Researcher: The binder covers a largely hydrophobic surface of strands, loops and helix, edged with charged residues, on an HTH crp-type domain-containing protein from Listeria grayi.

The target sequence is MKMKNNKLKVYKNNQEICETGNFMIVEGMIVRHTSDQLINIIKEGEILFDDAEFLCPIFHYKAKGNVVLLEIGDTFILQSYEMLKKEAEQAVMKKIENKIKIMSLSAEERIKDFFIQVGEEIGIKEDSSCTIPAIFTQEEIAKYTFVTREYLNVILKRFCKVGLLEATRQKWIILFWEKWTEKEMVKNN

The starting minibinder is MSLFDQLFELFKEQTFSVLDGDEDDEELEEELEEELDELEEEDDDDPRSIFLAEIIREFFFND

Co-folded model of the target and the binder:
């Protein structure tokens, strides 16, 4: 069967995605979140699984950039599909586990962890830096890190001043990526 | 660029052709089939590659 336009769904930036069924992301990115928590980011080539079939219906989905989805029919219940679904479920469960750990972090550590997570998921690593697209506003970052927007601004300016971060309108550049992601061998506390 | 990335970019081009209108692009379909065959020869244990190949065959090569 040739692909037809009725199998394709198009979303604009920040539009809520409420689809029934399974979709492959052909273009753009989708943020999976709860009301106040970033869970993960689903990228091009990955599958947006039907919420009723994927963990539970507490997640919300928001388009980042222009998003194009291809509807995957029920006839695609193959072993490769089930393996990808299982891998995606395990990845999300790991993200939830990590979110529990955020409760013990300081505000500055939560902000740093946000950039580490986004860098790991959608960052382009080049030399010693990691570049991520600026798909989140400062208001969104503050929400997901449980700080005021004003406090976030102070911290981000400090990161830029000390050479840990660069910001443009289109991207964030995490400088010294290995140092950001290196867990110091601190005493076991 | 991996074989997966190369095939996905061709798939994305064809998808945008469908979005812009029902384009009968036999050359792009031939490129897809050739690259699809190459991927299936090289990367048959990777579930991402297997799944992409399955989608392409279902939506463009209909059997």
């Amino acid at each position: 069967m040739k692909m037809k336009n009725n199998k394709l769904k198009v979303y604009k930036n920040n539009q809520e995605i409420c689809e029934t069924g399974n979709f492959m992301i052909v273009e753009g990115m989708i943020v999976r979140h709860t009301s106040d928590q970033l869970i993960n980011i689903i990228k091009e080539g990955e599958i947006l699984f039907d919420d009723a079939e994927f963990l539970c219906p507490i997640f919300h989905y928001k388009a980042k950039g222009n998003v194009v989805l291809l509807e995957i029919g029920d006839t695609f219940i193959l072993q490769s599909y089930e393996m990808l679904k299982k891998e995606a479920e395990q990845a999300v469960m790991k993200k939830i586990e990590n979110k529990i750990k955020i409760m013990s972090l300081s505000a500055e550590e939560r902000i740093k962890d946000f950039f580490i997570q986004v860098g790991e998921e959608i960052g382009i690593k080049e030399d010693s830096s990691c570049t991520i697209p600026a798909i989140f506003t400062q208001e969104e970052i503050a929400k997901y890190t449980f700080v005021t927007r004003e406090y976030l601004n102070v911290i981000l300016k400090r990161f830029c001043k000390v050479g840990l971060l660069e910001a443009t309108r289109q991207k964030w550049i995490i400088l010294f990526w290995e140092k950001w992601t290196e867990k110091e061998m601190v005493k076991n506390n | 660029m991996s074989l997966f990335d190369q095939l996905f970019e061709l798939f994305k081009e064809q998808t945008f052709s469908v979005l812009d209108g029902d384009e009968d692009d036999e050359e792009l379909e031939e490129e897809l089939e050739e690259e699809l065959d190459e991927l299936e020869e090289e990367d048959d244990d990777d579930p991402r590659s297997i799944f992409l190949a399955e989608i392409i065959r279902e939506f463009f090569f209909n059997d």

Modeller: All structures and binding effects here are predicted rather than measured. The binder meets the target mainly through helices 1 and 3. Each variant is compared with the parent sequence, the best design so far.

Researcher: What does F8->Y + V18->L + R48->K + F60->Y do to the binder?

Modeller: It is predicted to be neutral, so the parent sequence stays. In helix 1, Y8 keeps F8's contacts with target E44 and G45, and its hydroxyl allows hydrogen bonds to the backbone of I25, V26 and G45. L18 and Y60 still touch target M3, while K48 loses a marginal contact with L84. Burying a hydroxyl costs hydration, which may offset the new bonds.

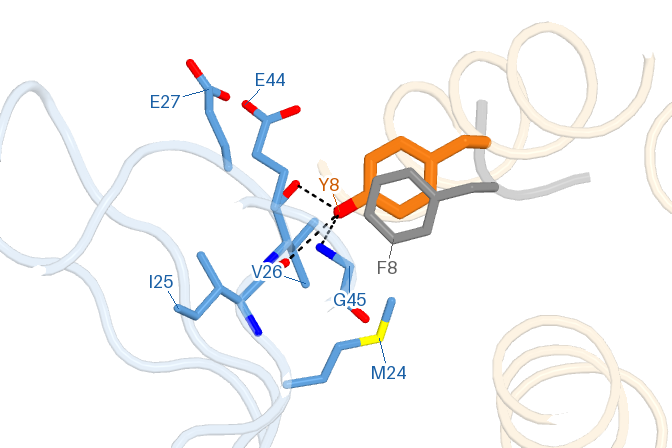
F8->Y near target I25, V26 and G45, with the old side chain gray, the new one orange and target residues blue. In every panel, a dashed line is a polar contact in that particular model; the description keeps to bonds found in a majority of the models.

Researcher: And L52->N + F59->I, in helix 3?

Modeller: That variant ranks far worse, with no reliable placement on the target. L52 originally touches target M24, and F59 lies against M3 and L70. Polar asparagine plausibly suits a methionine neighbour poorly, but the two effects cannot be separated.

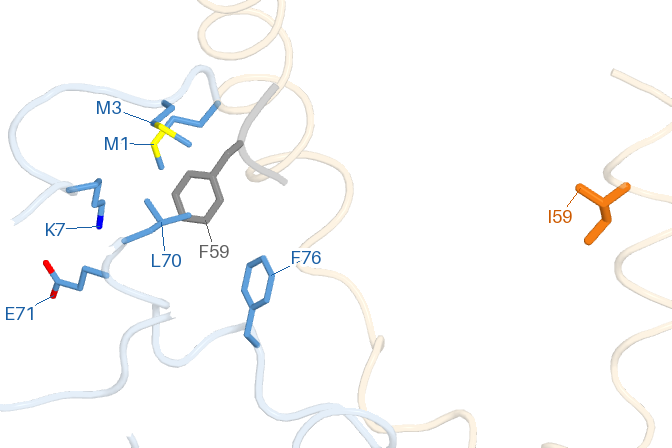
F59->I, overlaid on the earlier pose, near target M3 and L70.

Researcher: What about F8->Y + E29->K?

Modeller: The pair is predicted to weaken binding. Y8 makes the same backbone hydrogen bonds as before, while reversing the charge at position 29, in helix 2, removes a salt bridge to target K2. Since Y8 also appears in a neutral variant, K29 is the likelier cause.

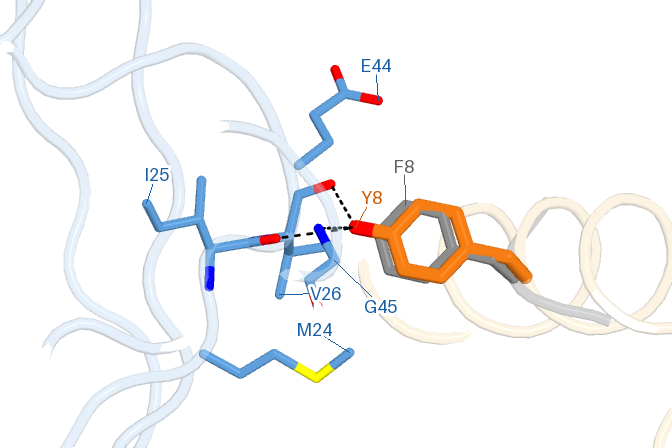
F8->Y beside target M24, I25, V26 and G45.

Researcher: How does V18->M + F51->Y fare?

Modeller: It is predicted to bind worse. F51, in helix 3, sits among target M24, I47, I72, F76, Y81 and L84, whereas Y51 touches only S80 and L84. That hydrophobic pocket may have no place for a hydroxyl. M18 also loses valine's contacts with target M3 and L8.

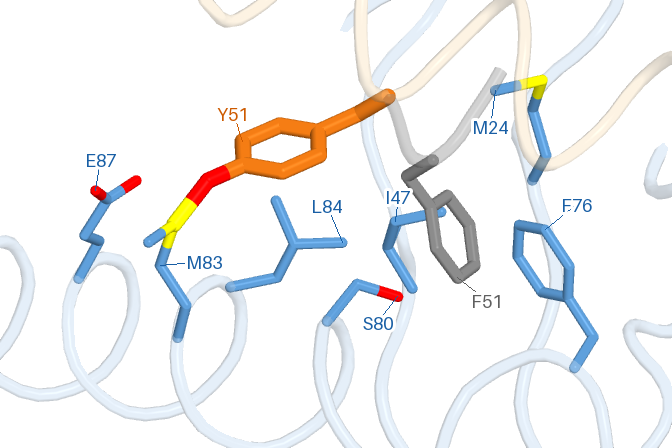
F51->Y among target M24, I47, S80 and L84.

Researcher: What happens with P47->K + E54->D?

Modeller: These are predicted to be strongly deleterious, leaving the binding arrangement uncertain. In the parent sequence, P47 rests against target M83 and L84, while E54 touches F76 and L78 and hydrogen-bonds to S80. Lysine brings charge to a nonpolar spot, and aspartate is shorter and less helix-friendly than glutamate, so either could contribute.

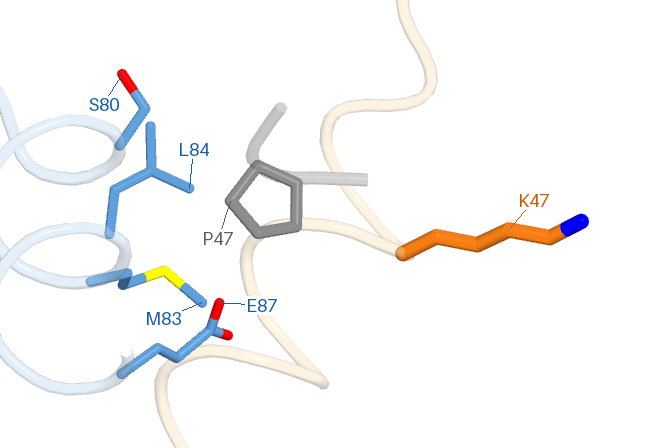
P47->K, overlaid on the earlier pose, beside target M83 and L84.

Researcher: And T15->W + V18->M, in helix 1?

Modeller: The result ranks far worse and has no dependable bound structure. T15 fits between target M3, L8 and V26, with V18 nearby. M18 appears earlier with a milder loss, so I suspect tryptophan is too bulky for the space threonine fills.

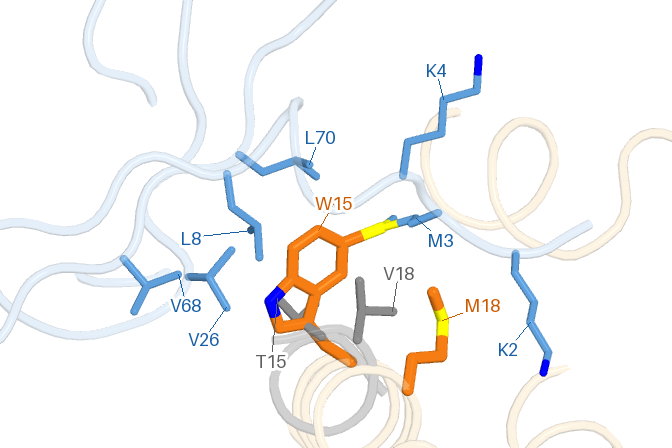
T15->W + V18->M near target M3, K4, L8 and V26.

Researcher: What does F8->I + K12->Y give?

Modeller: It is predicted to diminish binding sharply, and its position on the target is unresolved. F8 normally lies against target V26, E44 and G45, while K12 forms salt bridges with E27 and E44. The variant gives up both the flat ring and the complementary charge, and either might matter.

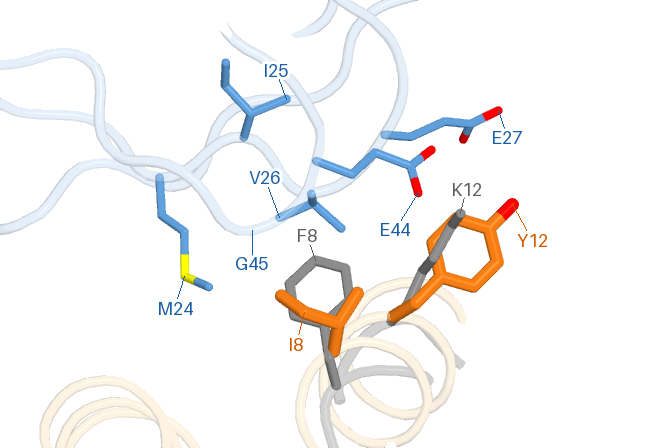
F8->I + K12->Y near target V26, E27, E44 and G45.

Researcher: How about F11->H + L19->A + L52->K + F60->K?

Modeller: This variant is predicted to bind much worse, with no trustworthy complex. The original side chains all cover hydrophobic target residues: F11 meets M3, M24, V26 and L70, L19 meets L8, V10 and V68, L52 meets M24, and F60 meets M3. Making them smaller, polar or charged probably strips away too much nonpolar contact.

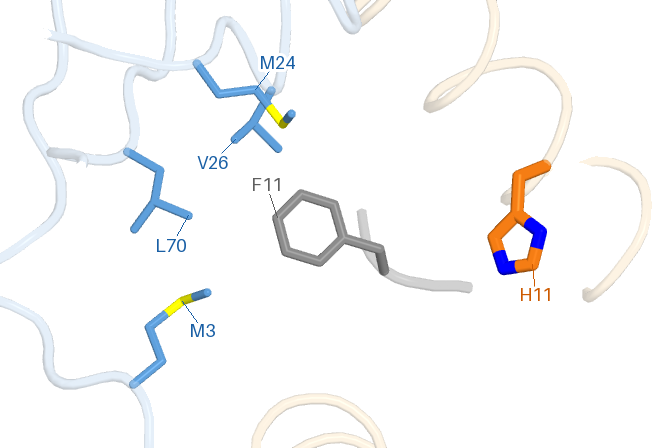
F11->H, overlaid on the earlier pose, among target M3, M24, V26 and L70.

Researcher: What comes of L3->N + E58->Q?

Modeller: The pair is predicted to be beneficial and becomes the parent sequence. Binder position 3 has no persistent target contact before or after. Q58, in helix 3, still touches target F76 but loses a backbone hydrogen bond with M1. Binder F4 gains target G45, while I55 loses M24. These contacts don't clearly explain the gain.

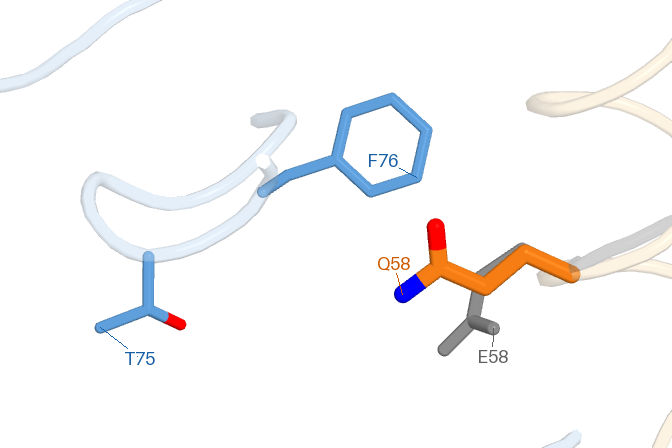
E58->Q beside target T75 and F76.

Researcher: From there, what about E23->D + P47->V?

Modeller: It ranks far worse, and the binder shifts. Loop position 23 stays off the target, but V47 meets target F146 instead of proline's partners S80, M83 and L84. Binder L19 also loses target V68, and D24 its salt bridge to K2. Proline's rigid ring may help seat helix 3, though neither replacement is isolated.

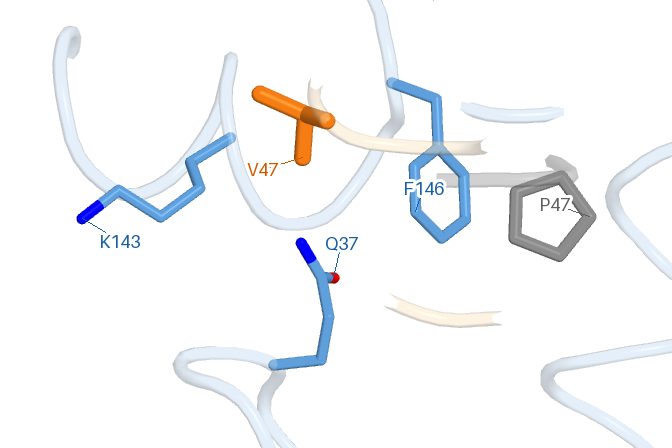
P47->V, with the old binder overlaid on the new pose, near target Q37, K143 and F146.

Researcher: And I55->L + F59->T, in helix 3?

Modeller: Together they are predicted to strengthen binding, and both are carried forward. I55 touches target I72 and F76, whereas L55 reaches M24, L70 and I72, perhaps because leucine branches farther from the backbone. T59 keeps contact with target M3 and L70, though the backbone hydrogen bond to M3 goes. Position 59 can evidently do without a ring in this setting.

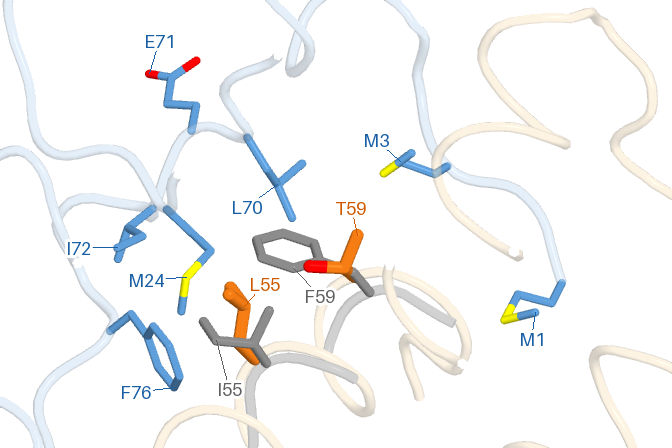
I55->L + F59->T near target M3, M24, L70 and I72.

Researcher: What does F11->M + E29->M + E54->F + N62->Q do?

Modeller: It is predicted to boost binding, making this the parent sequence. M11 keeps target V26 but gives up M24 and L70, while binder F8 and L52 gain contact with M24. F54 keeps target L78 and loses F76, offering the leucine a nonpolar face instead of a charge. M29 only grazes target M1, and position 62 has no lasting contact before or after. Better hydrophobic matching is plausible, but no single replacement can take the credit.

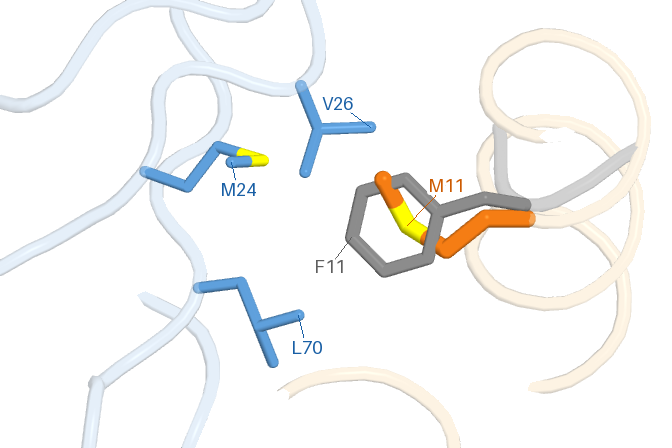
F11->M beside target M24, V26 and L70.

Researcher: How does F8->Q + E31->A compare?

Modeller: It is predicted to be highly deleterious, with no convincing docked arrangement. E31, in helix 2, has no stable target contact, whereas F8 now spans target M24, V26, E44 and G45. Losing that ring is the likelier cause, consistent with the earlier variant containing I8.

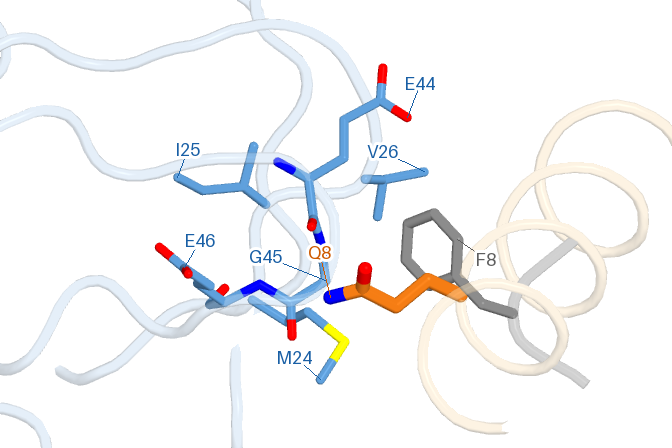
F8->Q, overlaid on the earlier pose, near target M24, V26, E44 and G45.

Researcher: What about K12->R + F51->I?

Modeller: That variant ranks worse. R12 keeps the salt bridge to target E27 and adds a hydrogen bond to the V26 backbone, but loses E44. I51 touches target L78, S80 and Y81, giving up phenylalanine's contacts with M24, I47, I72 and L84. It probably underfills the pocket, though the lost salt bridge may also count.

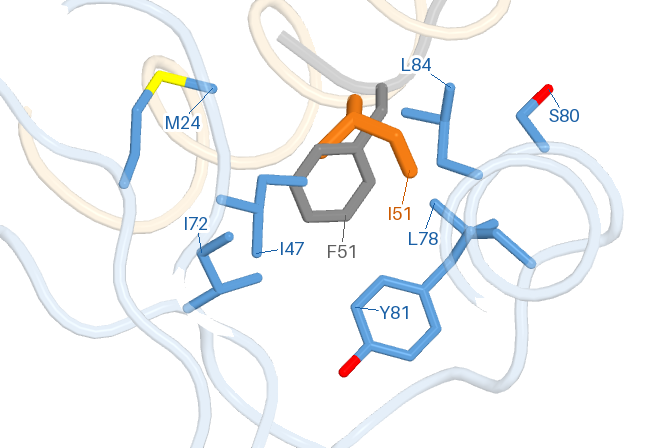
F51->I among target M24, I47, I72, L78, Y81 and L84.

Researcher: And T15->S + F16->Y + Q58->E + T59->S?

Modeller: These are predicted to weaken binding. With a methyl group gone from each, S15 loses target V26 and S59 loses M3. Y16 hydrogen-bonds to target E27 but loses V68, and binder K12 no longer pairs with E27. E58 trades the hydrogen bonds Q58 now makes to the backbone of target G73 and D74 for a backbone bond with K7. The new polar contacts apparently fail to cover the losses.

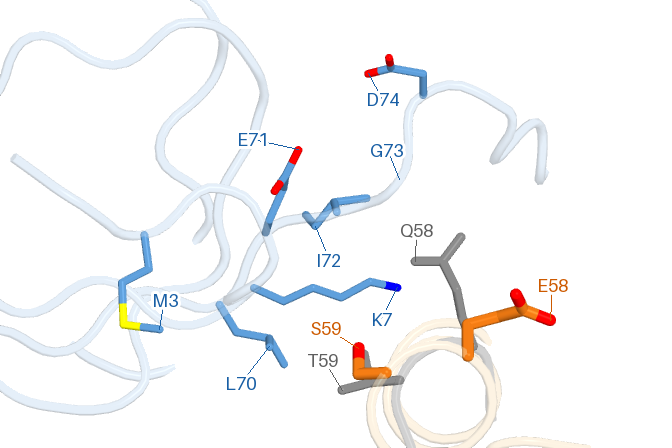
Q58->E + T59->S near target M3, K7, L70, G73 and D74.

Researcher: Which design is best overall?

Modeller: The one carrying L3->N + F11->M + E29->M + E54->F + I55->L + E58->Q + F59->T + N62->Q. It ranks far better than the start, with a confidently predicted interface.

Its sequence is MSNFDQLFELMKEQTFSVLDGDEDDEELMEELEEELDELEEEDDDDPRSIFLAFLIRQTFFQD

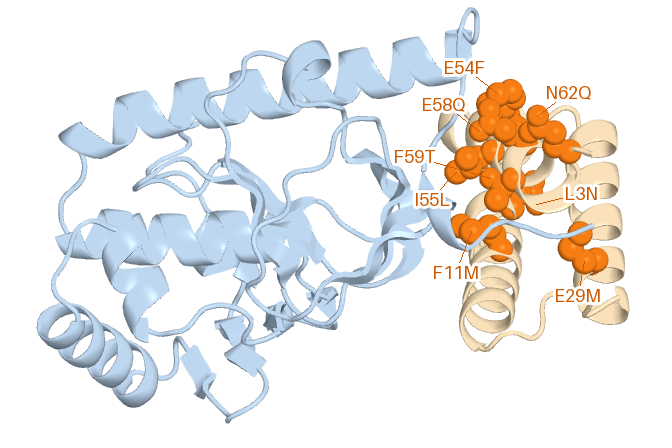
The whole final complex, with the target pale blue, the binder pale orange and side chains that differ from the start as orange spheres.

Researcher: So what does this target want from a binder?

Modeller: The predictions favor broad hydrophobic coverage from two helices, though every inference rests on combined replacements. In helix 1, they favor an aromatic ring at position 8 over target V26 and G45, lysine at 12 between target E27 and E44, and compact threonine at 15. Nonpolar M11, F16, V18 and L19 cover the neighbouring surface.

In helix 3, they favor proline at 47 against target M83 and L84, and phenylalanine at 51 in the pocket lined by target M24, I47 and I72. Around these sit nonpolar L52, F54, L55 and F60, with glutamine at 58 reaching the target backbone and threonine at 59 touching target M3 and L70.

They disfavor losing the ring at 8, bulk at 15, replacing P47, tyrosine or isoleucine at 51, and polar or charged side chains at 52. Extra hydrogen bonds do not appear to make up for lost hydrophobic contact.